Scientist: The target is a DUF1059 domain-containing protein: MSGGMCMVKTFTCRDVGEDCDWKGSHETEEGLMELIFEHAIKVHKENPAEYSPEVMAQIKGAFKEA

The starting antibody Fv, numbered sequentially along each chain, is: VH: QVQLQESGPGLVKPSETLSLTCTVSGGSIGSGLNLWGWIRQPPGKGLEWIGSIYLWITTTYNPSLKSRVTISVDTSKNQFSLKMNSMTAADTAVYYCARGDPSELEDPLALFSGLFNYWGQGTLVTVSS VL: QSALTQPPSVSGAPGQRVAISCTGSSAFSGPFSKFHWYQQLPRTAPKLLIYGDDKRPSGVPDRFSGSQSGTSASLVITGLQPEDEADYFCQSSEGMFSPIVFGTGTKVTVL

Predicted starting complex, target first:
């Protein structure tokens, strides 16, 4: 069980249409969302506070479990 | 413009459940990524955050209240609600609903530090036998 | 249980400068731990006064200013006026989706 002790949530930038290899992971959806927003601000120069409901649904819909 | 109005009982008996509704007018709850929250203030005391929802992301609660609090949203009625179980005299307070709307802010990311720029007028809830 | 500690009261004469501290633990130092300030006039709802450490919403006079250093914030009122007599609360969070914490509150008295 050394590599699979809990259900980790993952997200890949490419899965939402970005030309970006970044991948985030976290134990919780909230933690993963924070990592995604930090990455989007720093790397993609985006403003997550202005995301539409459709963009938010796309992001959440791209979460996977490892 | 956007207005928030709390409604619900002003008197609740000990051990009973408080139900409050915040009605939003002049704008739609579902029109953007906003923060929707409940904050209370015992008479003569400070502000205590109860819980809030980033619509379409997550709901968070004050850890000291989490076991007895539920916040919900009804976008079709343009309302969000607070349910708090097992009320005691210590829960006597003015209850505020509030909204964080980043759309006209110079720094919209301030929303994610828990910003509330619109507040209802508050409703006093007294817990008494 | 994170806390934001403020002095219970400060006072000043009209025209003077007052400052209100808001002291947090090291947990209030992350990139998403911005400080907001609310003014609460007697028998009214709180009103956003300063957001994002140092930004003024439209309609807030420039005699109100905010600043942040480390895990602490400060609200300064210059040119103190009688209508500034109110309670002031700081507020922050330890992270983007962490619990929201209001400061203990400060009563400003205009002498």
């Amino acid at each position: 069980m050394s590599g699979g002790m809990c259900m980790v949530k993952t997200f890949t930038c490419r899965d939402v249409g970005e030309d970006c290899d970044w991948k985030g992971s976290h134990e919780t959806e909230e933690g993963l969302m924070e990592l995604i927003f930090e990455h989007a601000i720093k790397v993609h120069k985006e403003n997550p506070a202005e995301y539409s409901p459709e963009v938010m649904a796309q992001i959440k819909g791209a979460f996977k479990e490892a | 413009q956007v207005q928030l109005q709390e409604s619900g009982p002003g008197l609740v008996k000990p051990s009973e459940t408080l139900s409050l509704t915040c009605t939003v007018s002049g704008g739609s709850i579902g029109s953007g990524l906003n923060l929707w929250g409940w904050i209370r203030q015992p008479p003569g005391k400070g502000l205590e955050w109860i819980g809030s929802i980033y619509l379409w992301i997550t709901t968070t609660y004050n850890p000291s209240l989490k076991s007895r609090v539920t916040i919900s949203v009804d976008t079709s009625k343009n309302q969000f609600s607070l349910k708090m179980n097992s009320m005691t005299a210590a829960d006597t307070a003015v209850y505020y609903c509030a909204r964080g709307d980043p759309s006209e802010l110079e720094d919209p990311l301030a929303l994610f530090s828990g910003l509330f720029n619109y507040w209802g007028q508050g409703t006093l809830v007294t817990v008494s036998s | 249980q994170s806390a934001l500690t403020q002095p219970p009261s400060v006072s000043g004469a009209p025209g003077q400068r007052v400052a209100i501290s808001c002291t947090g633990s090291s947990a209030f130092s992350g990139p998403f731990s911005k400080f907001h300030w609310y003014q609460q006039l007697p028998r009214t709802a709180p009103k956003l006064l300063i957001y994002g450490d140092d930004k003024r919403p439209s309609g807030v006079p420039d005699r109100f200013s905010g600043s942040q250093s480390g895990t602490s914030a400060s609200l300064v009122i210059t040119g103190l006026q009688p209508e500034d007599e109110a309670d002031y609360f700081c507020q922050s969070s330890e992270g983007m989706f962490s619990p929201i914490v209001f400061g203990t509150g400060t009563k400003v008295t205009v002498l």

Colleague: All structures here are predicted, and the binding outcomes are computed from them rather than measured.

Scientist: The first replacement is heavy-chain L111M in CDR-H3, where the leucine only grazes target Ala49. What happens?

Colleague: The design is more likely to bind, by the model, and becomes the parent, the design later rounds build on. Methionine lightly touches target Asn47 and Ala49, while heavy-chain Leu33 and Pro108 gain packing against target Phe37 and Ile41, respectively. Its flexible, unbranched side chain may help the loops settle.

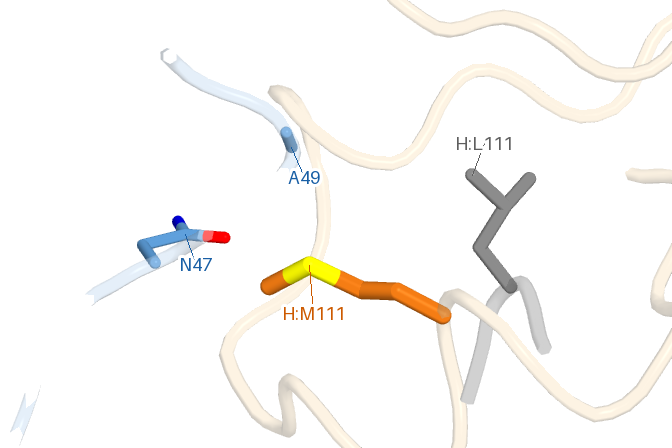
Heavy-chain L111M near target Asn47 and Ala49, with the old binder overlaid on the new pose, the old side chain gray, the new orange and target residues blue. In every panel, a dashed line is a polar contact in that particular model; the text follows the consensus of the predictions, so the two can differ.

Scientist: What about heavy-chain G32F with light-chain G95L and F97D? The glycines skim target Ala49 and Glu34, respectively, and the phenylalanine rests against Glu30, Met33 and Glu34.

Colleague: A large predicted loss, so the parent stays. No reliable pose emerges to explain it. Bulk in place of glycine, or aspartate beside target glutamates, could be responsible.

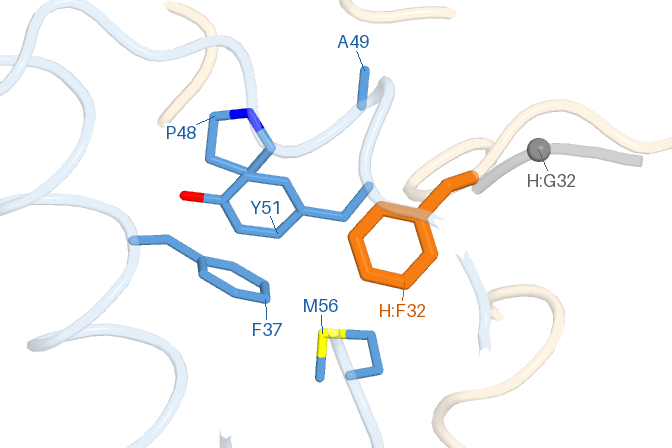
Heavy-chain G32F with target Phe37, Pro48, Ala49, Tyr51 and Met56.

Scientist: Next come heavy-chain L33M and light-chain F32N and F97R. On the target, the leucine contacts Phe37 and Met56, the first phenylalanine covers Glu34, Phe37, Glu38 and Ile41, and the second meets Glu30, Met33 and Glu34.

Colleague: This combination is less likely to bind, by the model, and is dropped. Light-chain Arg97 forms a salt bridge with target Glu34, and heavy-chain Met33 meets target Phe37 and Pro48, but light-chain Asn32 hardly reaches target Glu38. Lost aromatic packing may outweigh the new charge pair.

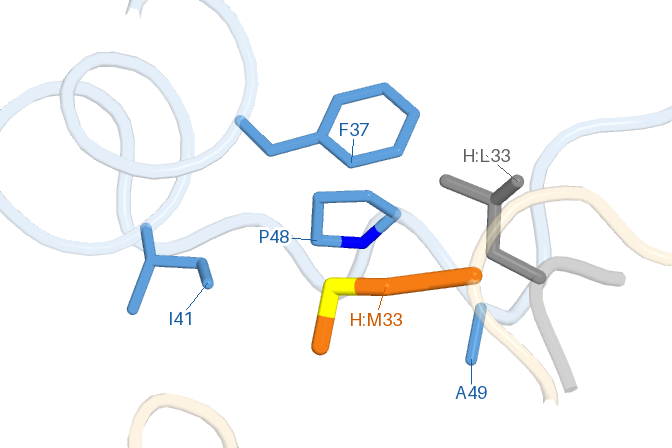
Heavy-chain L33M near target Phe37, Ile41, Pro48 and Ala49, with the old binder overlaid on the new pose.

Scientist: And heavy-chain G32S, L109F and F112L? The glycine grazes target Ala49, the leucine touches Ile41, and the phenylalanine lies against Phe37, Pro48 and Ala49.

Colleague: They bring a predicted gain, and all are carried forward. Heavy-chain Phe109 spans target Glu38, Ile41 and Lys42, heavy-chain Leu112 keeps its position's contacts, and heavy-chain Ser32 brushes target Tyr51. Heavy-chain Pro102 also picks up target Glu50. The ring plausibly covers the helix better, though this round cannot apportion credit.

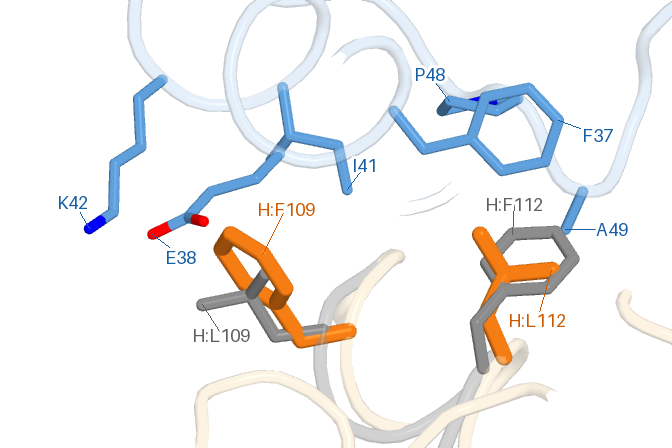
Heavy-chain F112L and L109F with target Phe37, Glu38, Ile41, Lys42, Pro48 and Ala49.

Scientist: Suppose heavy-chain F109L, M111L and L112F restore the starting CDR-H3. The phenylalanine covers target Glu38, Ile41 and Lys42, the methionine Ala49, and the leucine Phe37, Pro48 and Ala49.

Colleague: By the model, that is far less likely to bind, and the parent stands. Heavy-chain Leu109 reaches only target Ile41, heavy-chain Leu111 scarcely meets target Ala49, and heavy-chain Phe112 adds no partners. Heavy-chain Leu33, Pro102 and Pro108 lose contacts too, suggesting a looser fit overall.

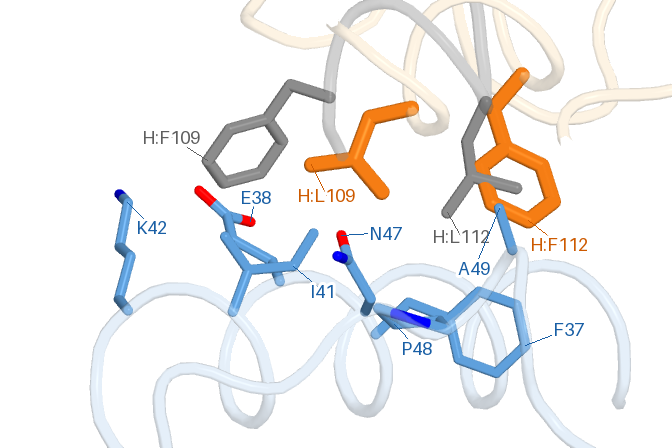
Heavy-chain L112F and F109L among target Phe37, Glu38, Ile41, Lys42, Pro48 and Ala49.

Scientist: How does heavy-chain F109Y fare, adding a hydroxyl to the ring over target Glu38, Ile41 and Lys42?

Colleague: The prediction is essentially unchanged, so phenylalanine stays. Tyrosine contacts only target Ile41, and CDR-H2 loses hydrogen bonds to target Glu30 and Lys60. The contacts do not explain why this is tolerated.

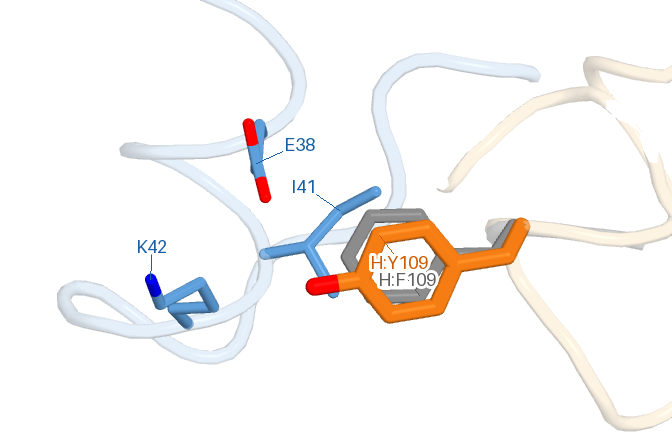
Heavy-chain F109Y beside target Glu38, Ile41 and Lys42.

Scientist: And heavy-chain F109L alone, taking the ring off that same patch?

Colleague: That gives a predicted loss and is not kept. Leucine touches only target Ile41. So does tyrosine, which suggests that aromatic size or shape matters more than the list of neighbours.

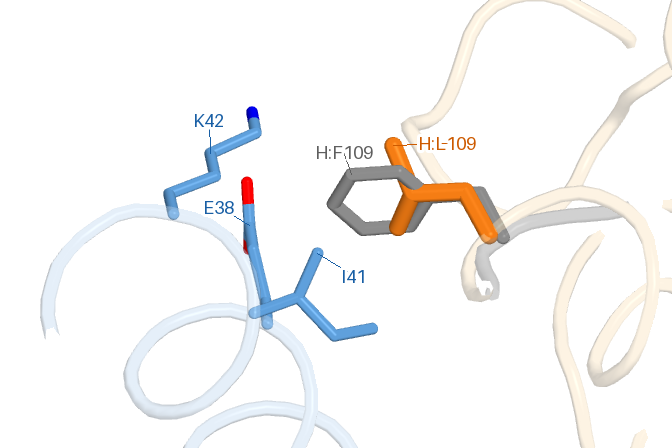
Heavy-chain F109L beside target Glu38, Ile41 and Lys42.

Scientist: Now heavy-chain L33P and M111L join light-chain F97L. The leucine contacts target Phe37 and Ala49 and shares a backbone hydrogen bond with Tyr51. The methionine touches target Ala49, and the phenylalanine Glu30, Met33 and Glu34.

Colleague: The predicted loss is large, and the parent remains. The model cannot place this binder with confidence. Proline lacks a backbone amide hydrogen and could disrupt the pairing with target Tyr51, but the other replacements may contribute.

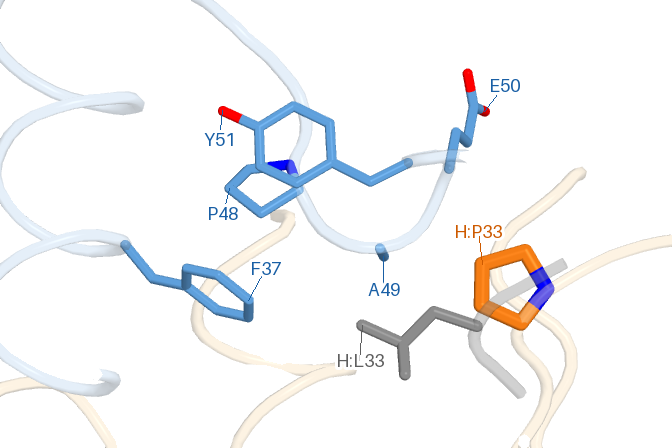
Heavy-chain L33P with target Phe37, Pro48, Ala49, Glu50 and Tyr51.

Scientist: What of heavy-chain T58V and P108T? The threonine touches and hydrogen-bonds to target Glu30, while the proline sits against Ile41 and Asn47.

Colleague: The model rates this less likely to bind, so neither is retained. Both positions keep their neighbours, but valine has no hydroxyl for the hydrogen bond. Heavy-chain Pro102 loses target Glu50, and heavy-chain Leu112 loses target Phe37. The missing bond or a more flexible CDR-H3 could account for it.

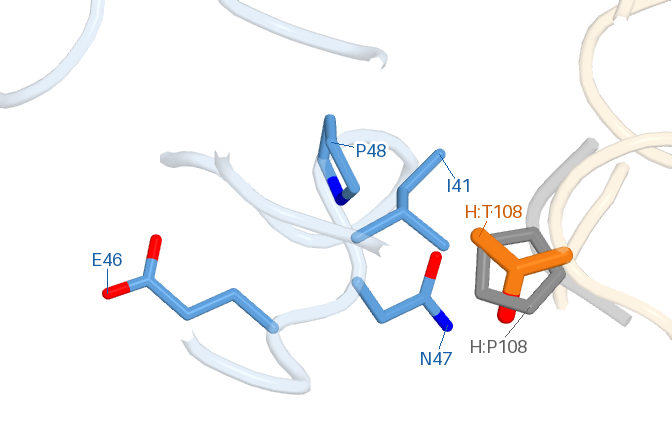
Heavy-chain P108T near target Ile41, Glu46, Asn47 and Pro48.

Scientist: Light-chain F32Y alters the CDR-L1 ring lying across target Glu34, Phe37, Glu38 and Ile41. What follows?

Colleague: A predicted loss, leaving the parent in place. Tyrosine hydrogen-bonds to target Glu38 but gives up Phe37 and Ile41. Accommodating the hydroxyl probably draws the ring away from that hydrophobic patch.

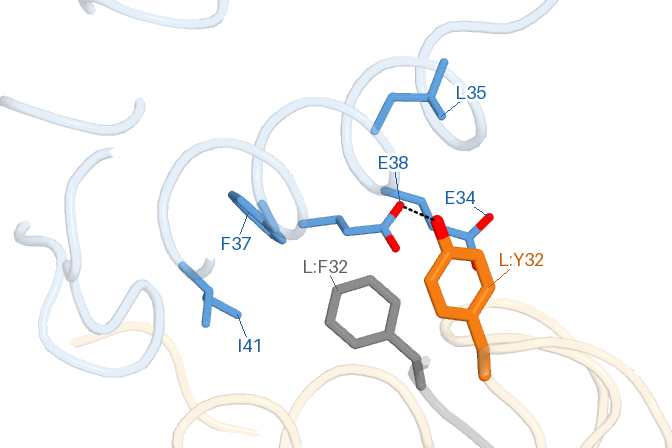
Light-chain F32Y against target Glu34, Phe37, Glu38 and Ile41.

Scientist: How about heavy-chain N34S and I57F? The asparagine has no consistent target contact, and the isoleucine, in CDR-H2, meets target Phe37 and Met56.

Colleague: This design is more likely to bind, by the model, and becomes the parent. Heavy-chain Phe57 reaches target Glu29, Glu30, Met33, Met56 and Lys60, although heavy-chain Trp56 loses its backbone hydrogen bond to that lysine. Broader packing is a plausible cause. Heavy-chain Ser34 makes no lasting contact but could help indirectly.

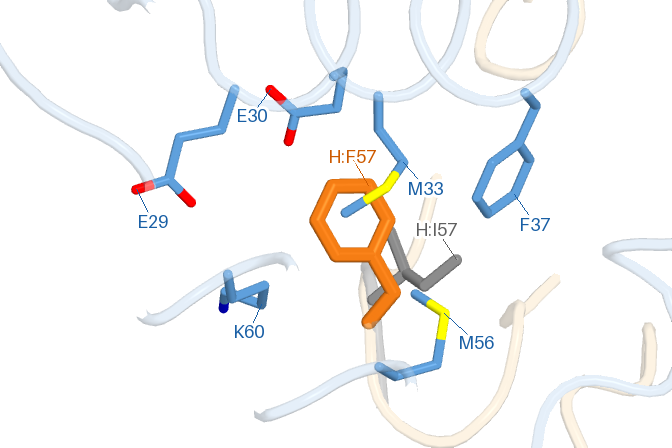
Heavy-chain I57F among target Glu29, Glu30, Met33, Phe37, Met56 and Lys60.

Scientist: Consider heavy-chain S31G, L33F and L112E. The serine skims target Ser52 and Pro53. The first leucine contacts target Phe37 and Met56 and bonds to Tyr51's backbone, and the second rests on Pro48 and Ala49.

Colleague: Binding becomes far less likely, by the model, and all are discarded. Heavy-chain Gly31 still grazes target Pro53 and heavy-chain Phe33 preserves its position's contacts, but heavy-chain Glu112 disengages. A charge probably suits that nonpolar patch poorly, though it is not tested alone.

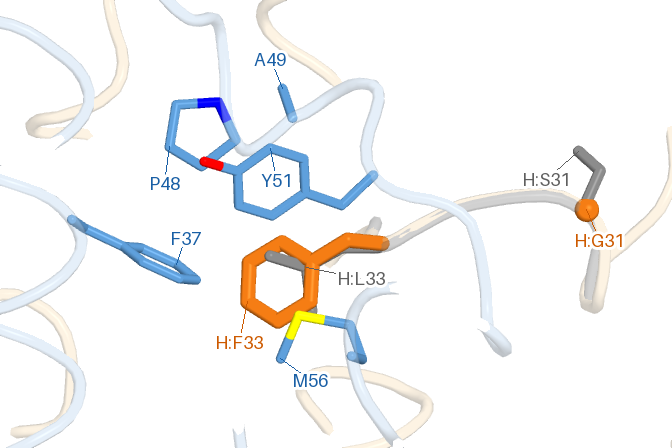
Heavy-chain L33F and S31G with target Phe37, Pro48, Ala49, Tyr51 and Met56.

Scientist: And heavy-chain S32R with light-chain P31Q? The serine touches target Glu50, and the proline target Glu38.

Colleague: Predicted binding holds about level, so the parent is kept. Arginine still contacts target Glu50, with no salt bridge appearing, and glutamine meets target Lys42 instead. These positions may be tolerant, or the effects may cancel.

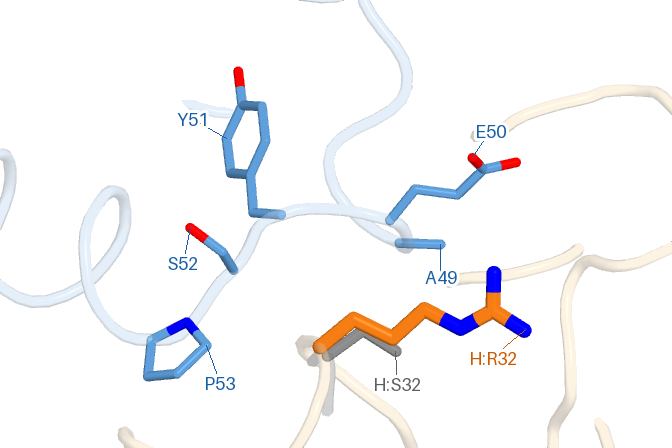
Heavy-chain S32R beside target Ala49 through Pro53.

Scientist: What does heavy-chain M111F do, where methionine rests against target Ala49?

Colleague: It produces a predicted loss, so methionine stays. The ring still touches target Ala49, but CDR-H1 loses its contacts with target Glu50 and Met56 and its backbone bond to Tyr51. Like leucine, phenylalanine may fit between the loops less readily than methionine.

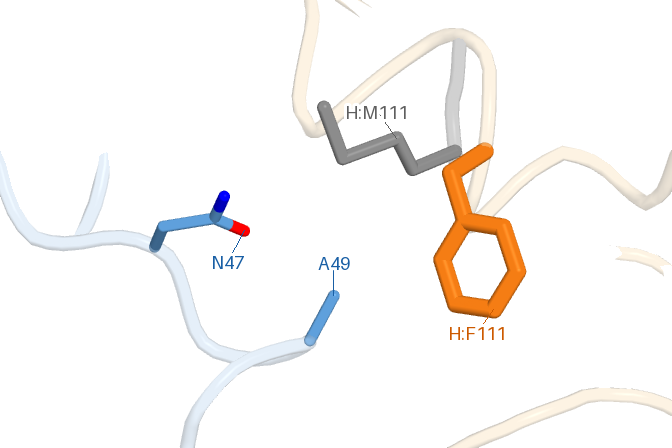
Heavy-chain M111F near target Asn47 and Ala49.

Scientist: Take heavy-chain P108L and L112F with light-chain F32Y. The proline meets target Ile41 and Asn47, the leucine Pro48 and Ala49, and the phenylalanine Glu34, Phe37, Glu38 and Ile41.

Colleague: Together they cause a large predicted loss and are dropped. Both heavy-chain positions keep their partners, with the new ring adding target Phe37. Light-chain Tyr32 again trades hydrophobic packing for hydrogen bonding, and the backbone bond to target Tyr51 disappears. Extra bulk in CDR-H3 may compound the tyrosine's cost.

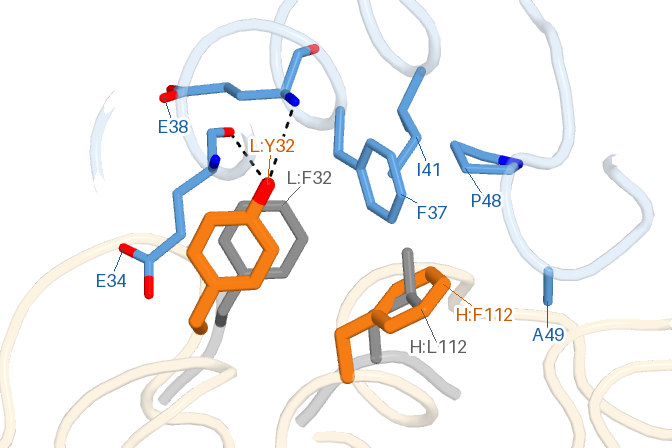
Light-chain F32Y and heavy-chain L112F with target Glu34, Phe37, Glu38, Ile41, Pro48 and Ala49.

Scientist: Which design is best overall?

Colleague: The one carrying heavy-chain G32S, N34S, I57F, L109F, L111M and F112L, with the light chain unchanged. By the model, it is far more likely to bind than the start, and its interface is confidently predicted: VH: QVQLQESGPGLVKPSETLSLTCTVSGGSIGSSLSLWGWIRQPPGKGLEWIGSIYLWFTTTYNPSLKSRVTISVDTSKNQFSLKMNSMTAADTAVYYCARGDPSELEDPFAMLSGLFNYWGQGTLVTVSS VL: QSALTQPPSVSGAPGQRVAISCTGSSAFSGPFSKFHWYQQLPRTAPKLLIYGDDKRPSGVPDRFSGSQSGTSASLVITGLQPEDEADYFCQSSEGMFSPIVFGTGTKVTVL

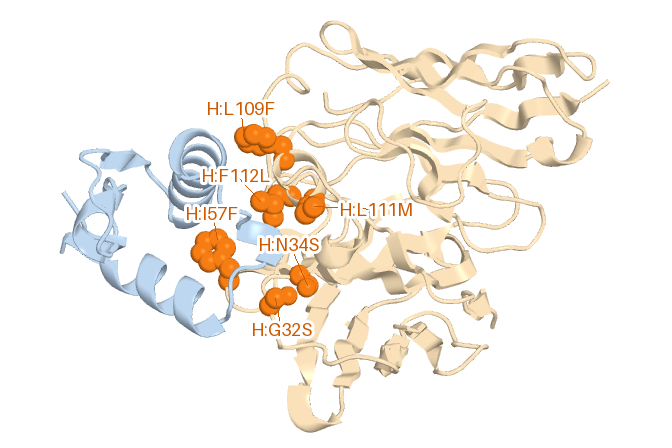
The whole final complex, with the target pale blue, the binder pale orange and side chains that differ from the start as orange spheres.

Scientist: So what does this target want from a binder?

Colleague: The predictions favor aromatic packing along its helical face, despite the many glutamates there. Single replacements support phenylalanine at light-chain 32 over target Phe37 and Ile41, phenylalanine or tyrosine at heavy-chain 109 against target Ile41, and flexible methionine at heavy-chain 111 beside target Ala49.

Combined rounds give less certain support to heavy-chain Phe57 and light-chain Phe97 around target Met33, and to heavy-chain Pro108 and Leu112 along target Asn47 to Ala49. The same goes for heavy-chain Thr58 bonding to target Glu30 and heavy-chain Leu33 pairing with the backbone of target Tyr51.

The predictions disfavor trading hydrophobic coverage for a hydrogen bond or salt bridge. More tentatively, they argue against charges at heavy-chain 112 or light-chain 97, proline at heavy-chain 33, and extra bulk at heavy-chain 108 and 112.